A phenylalanine sits on a loop of leptin-B, just before the chain turns into a helix, with a leucine on one side and a proline, an aspartate and an isoleucine on the other. This largely greasy patch, on a protein from the Percomorphaceae group of fishes, is where our 63-residue minibinder lays its two helices.

The target sequence: MYMPLALVYASFLTLPASTSPATKGNVIQIQVHNIVNLAQTTVAHIRKLRMQLLMAPPIEITTPPIKGLASFSHYLKHLDNELQSPDTDLLSQIQADVSSLDGKVQSLGLMMNCPFQPRPTAEVSRFLFPDIHHYWTIAKVENYLESLHLNRDKLKVC

The starting binder: MRRRRRRRREKRELLERLLRQIKRYEELKNSDLSPEERRNLKNEEKDYEIAKFVAEQLKKELQ

Folding the sequences together gives this model.
């Protein structure tokens, strides 16, 4: 009696139709699929930007491994912080993509009850070449997200 | 059509910013710098080389 009401409240707040273990697993699969698809779209937008500017991607970029949803969320928030204060419309699509991706990851983390670290505070940076800094950040985003489809299972665990 | 004109304007604006940033770096490099200022400028050298490369590519595309 009382347990069905608690399940209904949880459904109402976060889940579409049901909170049973099998249905929750299906919702997690769908959300992971959506996250991977948005990541692939983001990479496509970055590649399109590079073609429009005739810029080669840097070959020295390394990014941390994806160990789980929490580690993915943490690095994604660092990248989102680095994309703040864009100077051009060329960057605004990428910033919007990363912000949307962060939102989807946050929602999945809440549904999975993952312990996420607090969002890191953005540091004020003073660079002689702020446009080049954004170029490095975009390259990090591309490199990090390009491998995500090979790490789908990592997004299903905290 | 409007999308192409906006993108070309954005590329021109980027090129203009990069050229000003490159000029500023070169002015600093040729000035009397304290040891700390010289160290800070050296930390920008990699970005300076990339800025020159990107500016050259934008020049070719816009001309």
């Amino acid at each position: 009696m009382y347990m069905p009401l608690a399940l209904v409240y949880a459904s109402f707040l976060t889940l579409p139709a049901s909170t049973s273990p099998a249905t929750k697993g299906n919702v997690i699969q769908i959300q992971v699929h959506n996250i991977v698809n948005l990541a692939q779209t983001t990479v496509a937008h970055i590649r399109k930007l590079r073609m429009q500017l005739l810029m080669a991607p840097p070959i020295e970029i390394t990014t941390p491994p994806i160990k789980g949803l929490a580690s993915f969320s943490h690095y994604l928030k660092h990248l989102d912080n680095e994309l703040q204060s864009p100077d051009t419309d060329l960057l605004s699509q990428i910033q919007a993509d990363v912000s949307s991706l962060d939102g989807k990851v946050q929602s999945l983390g809440l549904m999975m009850n993952c312990p996420f670290q607090p969002r890191p505070t953005a540091e004020v940076s003073r660079f002689l070449f702020p446009d080049i800094h954004h170029y490095w950040t975009i390259a990090k985003v591309e490199n990090y997200l390009e491998s995500l489809h090979l790490n789908r299972d990592k997004l299903k665990v905290c | 059509m409007r999308r192409r004109r906006r993108r070309r304007r954005e590329k021109r604006e980027l090129l203009e910013r990069l050229l000003r940033q490159i000029k500023r770096y070169e002015e600093l490099k040729n000035s009397d710098l304290s040891p700390e200022e010289r160290r800070n400028l050296k930390n920008e050298e990699k970005d300076y080389e990339i800025a020159k490369f990107v500016a050259e590519q934008l020049k070719k595309e816009l001309q």

Every structure and every change in binding described here comes from computation, and none has been seen in an experiment.

The phenylalanine is the target's Phe129, and the binder surrounds it with Gln21 and Tyr25 from its first helix and Asp47, Tyr48 and Ala51 from its second. Farther along, both helices reach a second target loop, around Leu54 and Met55. Each mutant is built on the best design so far and compared with it. The swaps are always in the binder.

With Q21E/Y25L, the modelled interaction gets much weaker. In the starting binder, Gln21 lies against the target's Phe129 and Pro130 and hydrogen-bonds to Asp131, while Tyr25 also leans on Phe129. The mutant has no reliable pose. Placing a negative charge near an aspartate could be costly, and so could removing an aromatic ring, but the two effects can't be separated.

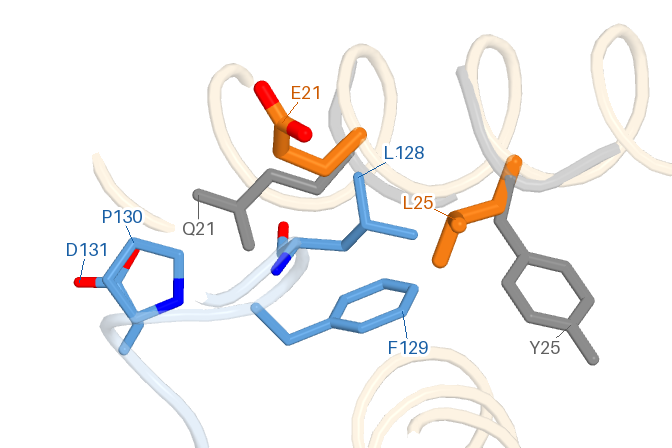
Q21E/Y25L laid onto the earlier pose near the target's Phe129 and Asp131, with old side chains in gray, new ones in orange and target residues in blue. The close-ups each come from a single predicted structure, whose polar contacts are dashed; some don't hold up in repeat predictions, and the text doesn't count them.

R24M is predicted to be harmless. The binder's Arg24 only grazes the target's Leu128, whereas methionine rests properly against it. That is a sensible hydrophobic pairing, but it brings no clear gain, and the starting design stays.

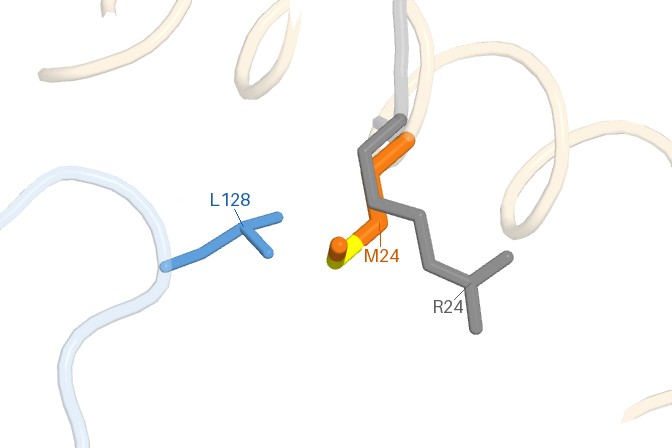
R24M beside the target's Leu128.

I22W leaves the modelled interaction about where it was. Isoleucine at this first-helix position hardly reaches the target's Phe129, and the much larger tryptophan does no better. Extra bulk seems to achieve little at the edge of the interface.

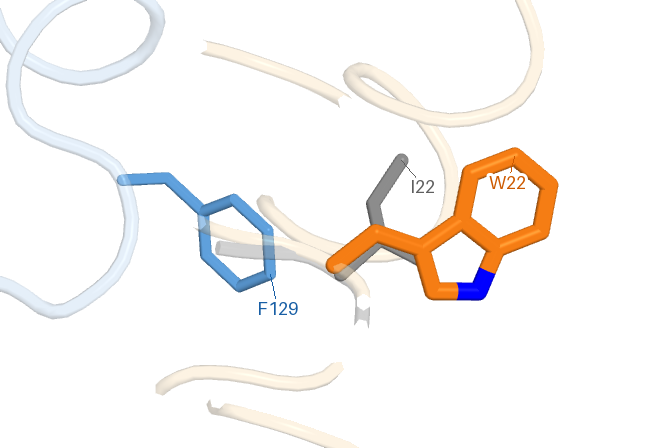
I22W and the target's Phe129.

For K11S/Y48N, predicted binding is essentially unchanged. The binder's Lys11 lay against the target's Leu53, and the short serine has no lasting contact. On the second helix, asparagine still meets the target's Phe129 as Tyr48 did, so a ring appears to be optional at position 48.

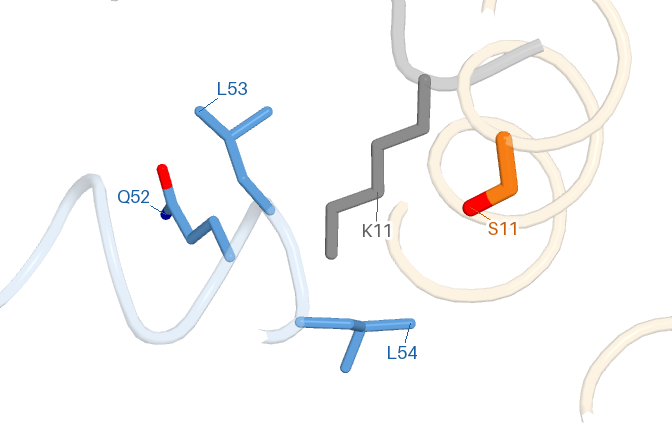
K11S near the target's Gln52, Leu53 and Leu54.

K11V/Q21L is predicted to be very harmful. No dependable pose emerges to replace the binder's Lys11 contact with target Leu53, or its Gln21 contacts with Phe129, Pro130 and Asp131. Position 11 has already accepted serine, and both mutants that replace Gln21 fare badly, so suspicion falls on position 21. A neutral, polar amide may suit a spot between a ring and a charge, though neither mutant tests that alone.

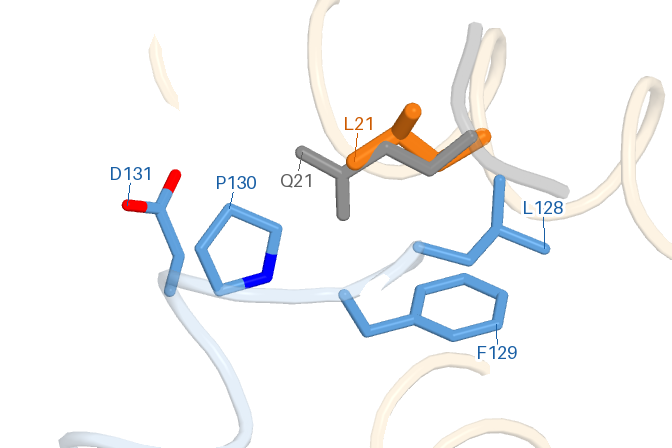
Q21L among the target's Leu128, Phe129, Pro130 and Asp131.

L18M/E61R makes no real difference to the modelled interaction. Methionine takes over the contact between the binder's Leu18 and the target's Ile132, one flexible hydrophobic chain standing in for another. Near the end of the second helix, arginine gives up the contact Glu61 had with the target's Leu54, at no evident cost.

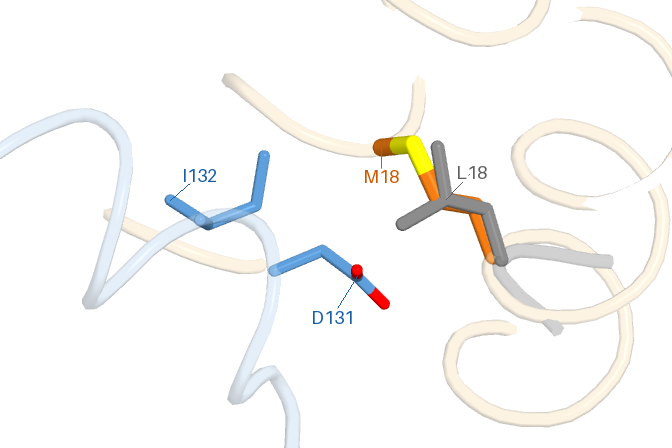
L18M next to the target's Asp131 and Ile132.

R24Q/Y25F also comes out neutral in the prediction. Glutamine settles against the target's Leu128, and phenylalanine keeps the tyrosine's contact with Phe129. The hydroxyl of the binder's Tyr25 therefore looks dispensable when the ring is kept.

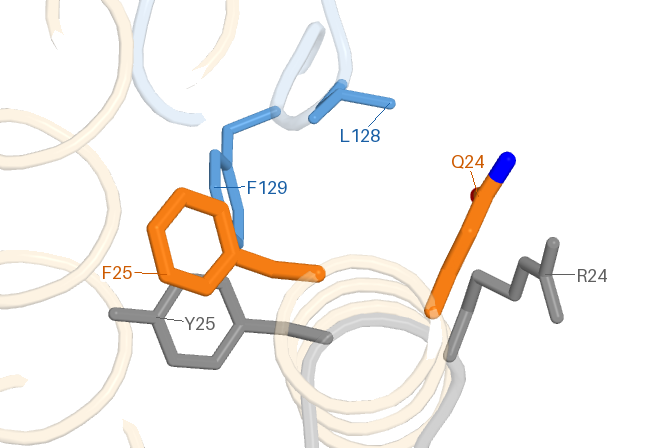
R24Q/Y25F with the target's Leu128 and Phe129.

After R17N/R24E, the modelled interaction is about as strong as before. The binder's Arg17 formed a salt bridge with the target's Asp131, which asparagine only brushes. Meanwhile the new Glu24 and the existing Gln21 both lie against target Leu128. Either the salt bridge is worth little, as is common near solvent, or these contacts make up for it.

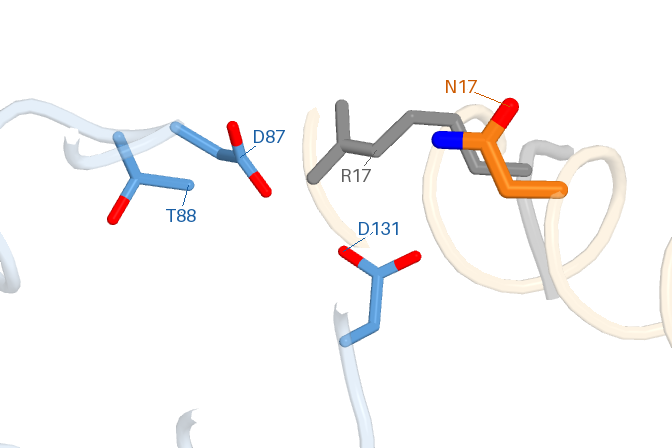
R17N near the target's Asp87, Thr88 and Asp131.

R24I neither helps nor hurts predicted binding. Isoleucine meets the target's Leu128 more fully than arginine did, and other contacts shuffle. The binder's Glu44 gains a hydrogen bond to the Leu128 backbone and its Phe53 reaches target Ala56, while its Leu28 leaves Leu128 and its Gln21 lets go of Pro130 and Asp131. Position 24 seems indifferent to chemistry, and Gln21's hydrogen bond to Asp131 appears not to be essential.

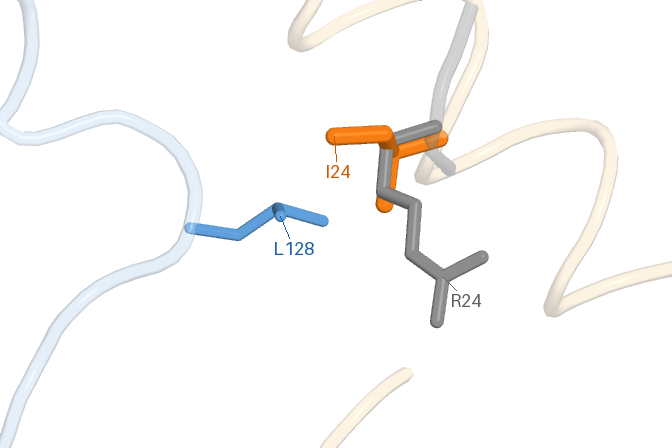
R24I against the target's Leu128.

A51K weakens the modelled interaction drastically. The methyl group of the binder's Ala51, on the second helix, is tucked against the target's Phe129 and Ile132, and with lysine there the complex has no trustworthy pose. A long, charged side chain probably finds neither room nor water in this hydrophobic spot. This time a single swap is responsible.

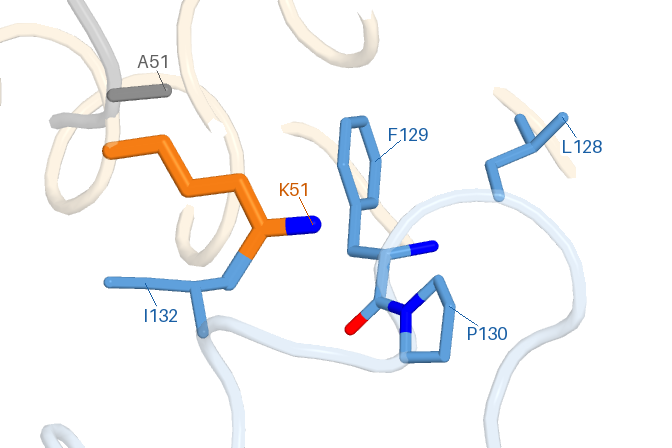
A51K facing the target's Leu128, Phe129, Pro130 and Ile132.

The prediction for E44A/A51F is a steep loss of binding. The binder's Glu44 rested on the target's Leu128, and Ala51 on Phe129 and Ile132, but the mutant cannot be placed with any certainty. Phenylalanine is greasy enough for these neighbours, so crowding at position 51 is a likely cause, although trimming Glu44 may contribute.

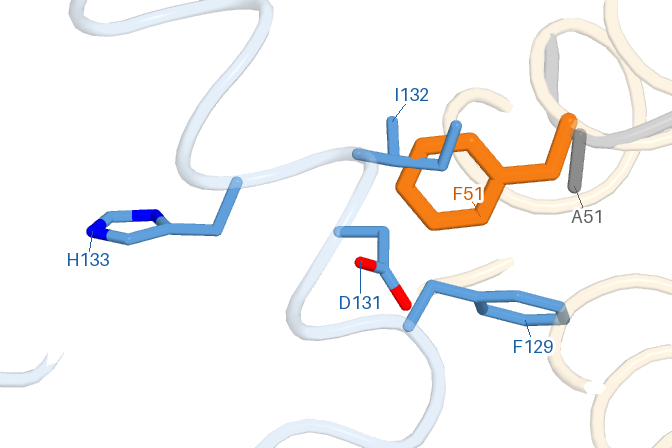
A51F laid onto the earlier pose, by the target's Phe129, Asp131, Ile132 and His133.

With E44D/D47H, the modelled interaction gets stronger. The shorter Asp44 of the binder touches the target's Phe129 as well as Leu128. Histidine at 47 loses the aspartate's hydrogen bond to target Trp136, but keeps Phe129 and Ile132 and adds His133. Farther away, the binder's Phe53 meets target Pro57. A mostly neutral ring plausibly suits these aromatic and hydrophobic neighbours better than a carboxylate, though the swaps share the credit. This mutant becomes the best design so far.

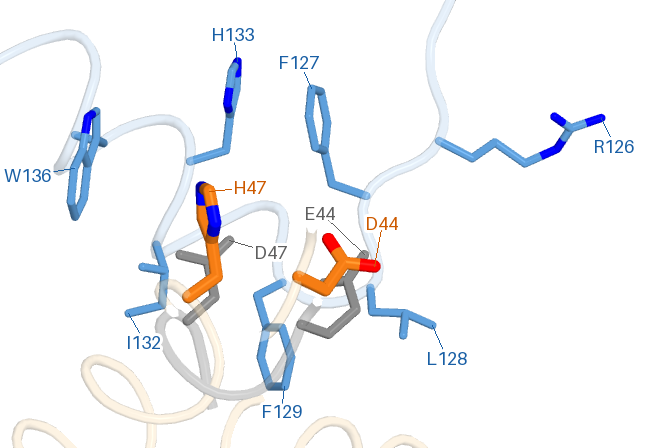
E44D/D47H with the target's Leu128, Phe129, Ile132, His133 and Trp136.

F53I/Q57W is predicted to be helpful. The binder's Gln57 had no lasting contact, whereas tryptophan spreads along the target's Leu54, Met55, Ala56 and Pro57. Isoleucine at 53 gives up the phenylalanine's contact with Pro57. The first helix adjusts too: Arg7 hydrogen-bonds to the backbone of target Gln52 and Leu53 in place of Lys11's contacts there, Glu10 meets target Leu54, and Gln21 loses its bond to Asp131. A broad indole covering a hydrophobic loop is an attractive explanation, but it is not tested alone. Both swaps are carried forward.

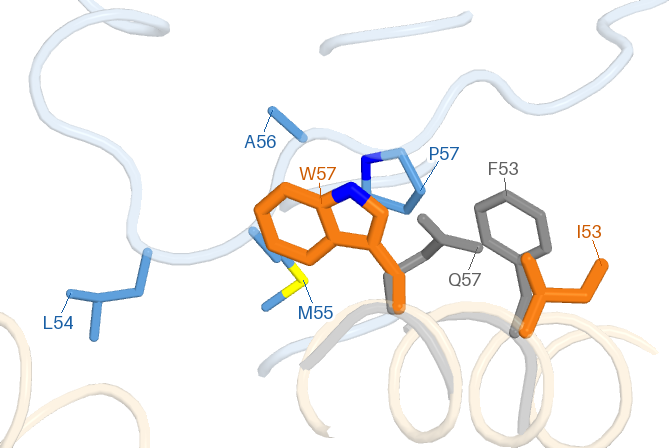
F53I/Q57W by the target's Leu54, Met55, Ala56 and Pro57, with the old binder laid onto the new pose.

L14N/D44Y makes the modelled interaction weaker. The binder's Leu14 lay against the target's Leu54, Met55 and Asp131, and asparagine holds on to none of them. Tyrosine at 44 stretches along target Arg126 to Phe129, with a backbone hydrogen bond to Phe127 replacing the aspartate's bond to Leu128. The binder also loses Arg7's bond to Leu53 and Arg24's contact with Leu128. The tyrosine's wider reach may not repay the vacancy at 14, or it may itself disturb the fit. The pair is dropped.

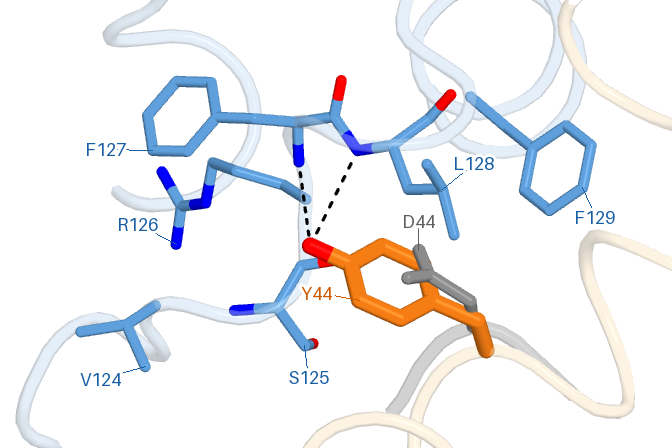
D44Y along the target loop from Val124 to Phe129.

V54A strengthens the modelled interaction. The binder's Val54 touched the target's Met55, Pro57 and Ile132, and alanine keeps only Pro57. Its neighbours gain, however: binder Ile53 now rests on target Pro58, and Trp57 hydrogen-bonds to the backbone of target Ala56. The branched valine may have been holding the loop slightly away from the second helix, so that a smaller residue lets it settle. Ala54 joins the best design so far.

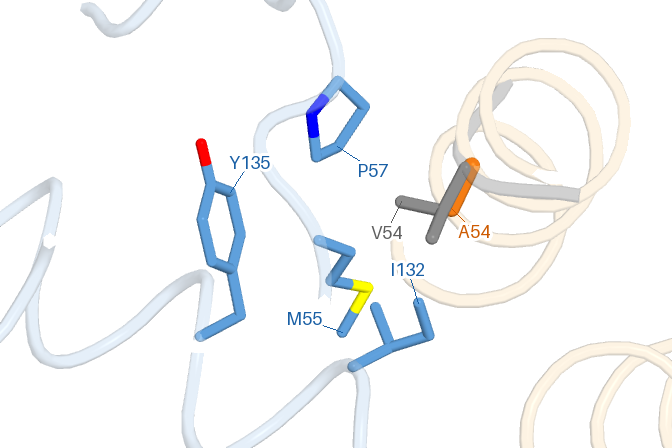
V54A among the target's Met55, Pro57, Ile132 and Tyr135.

K11R/L14Q has little effect on predicted binding. Arginine keeps the lysine's contact with the target's Leu54 and adds a hydrogen bond to its backbone. Glutamine loses the leucine's contacts with Leu54 and Met55 but hydrogen-bonds to target Asp131, while the binder's Leu58 picks up Met55. Position 14 can thus be polar, perhaps provided it still reaches the target. Neither swap is kept.

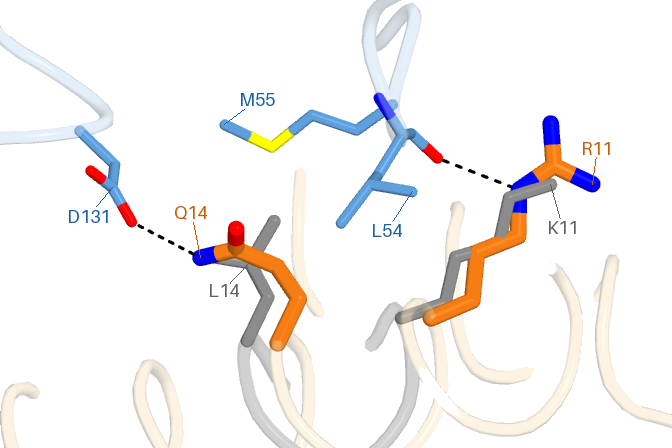
K11R/L14Q near the target's Leu54, Met55 and Asp131.

R7N/R17L is predicted to be harmless. The binder gives up Arg7's hydrogen bonds to the backbone of target Gln52 and Leu53, along with Arg17's salt bridge to Asp131. The replacements merely skim Leu54 and Asp131, and the binder's Gln21 gains a bond to the backbone of target Leu128. These polar links seem to add little overall, but removing them brings no gain either.

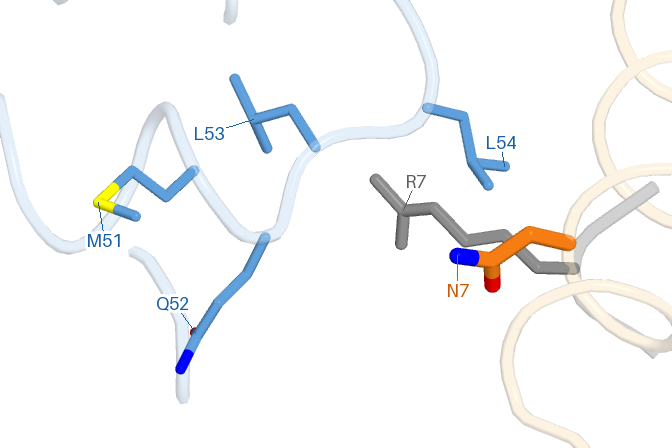
R7N beside the target's Met51, Gln52, Leu53 and Leu54.

Under L18A/A51L, the modelled interaction becomes far weaker. Alanine at 18 loses the leucine's contact with the target's Ile132, while leucine at 51 still touches Phe129 and Ile132. At a distance, the binder's Arg7 comes off target Leu54 and its Ile53 off Ile59. The pair may leave a hollow on one helix and a wedge on the other. That fits the other enlargements of Ala51, though the blame can't be divided.

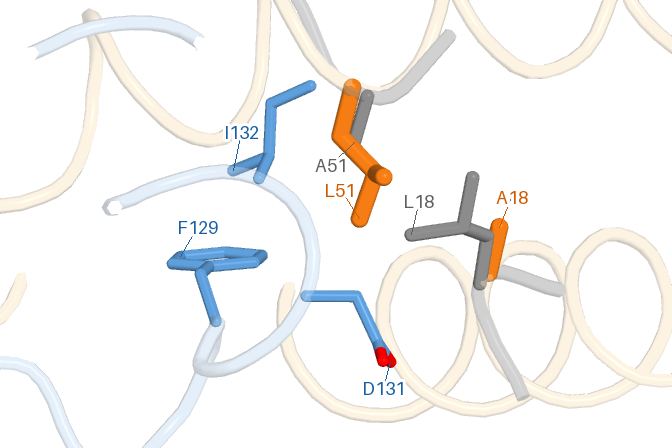
L18A/A51L around the target's Phe129, Asp131 and Ile132.

The best design overall carries E44D/D47H/F53I/V54A/Q57W, all on the second helix. It has a confidently modelled interface and is predicted to bind far better than the start.

Its sequence: MRRRRRRRREKRELLERLLRQIKRYEELKNSDLSPEERRNLKNDEKHYEIAKIAAEWLKKELQ

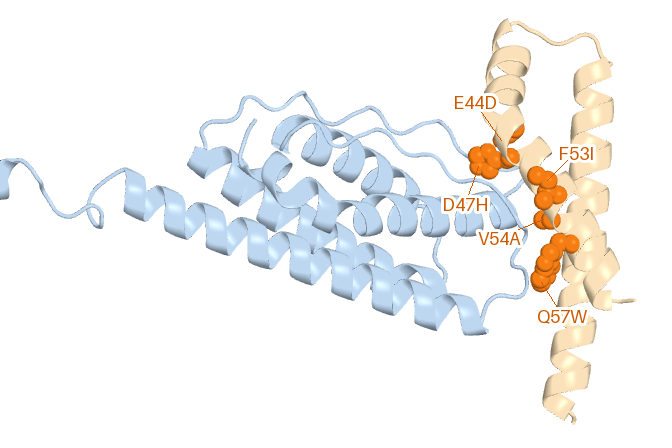
The final complex, with the target in pale blue, the binder in pale orange and the side chains that differ from the start as orange spheres.

For this target, the predictions favor a close fit around its Phe129 and Ile132. On the binder, that means a tiny alanine at 51, a hydrophobic leucine or methionine at 18, and a retained glutamine at 21 and aromatic ring at 25, although the evidence for the last three comes from paired swaps. They also favor aspartate at 44 together with histidine at 47. In the final model, the aspartate forms a salt bridge with the target's Arg126, and the histidine hydrogen-bonds to its His133 and rests on its Trp136.

Along the target loop from Met55 to Ile59, the predictions favor a broad tryptophan at binder position 57, paired with isoleucine at 53, and a small alanine at 54 to leave room. Binder positions 7, 17, 22, 24, 48 and 61 accept the swaps tried with little predicted effect. The changes to avoid are bulk or charge at 51 and, less certainly, replacing Gln21 or shortening 14 or 18 until they no longer reach the target.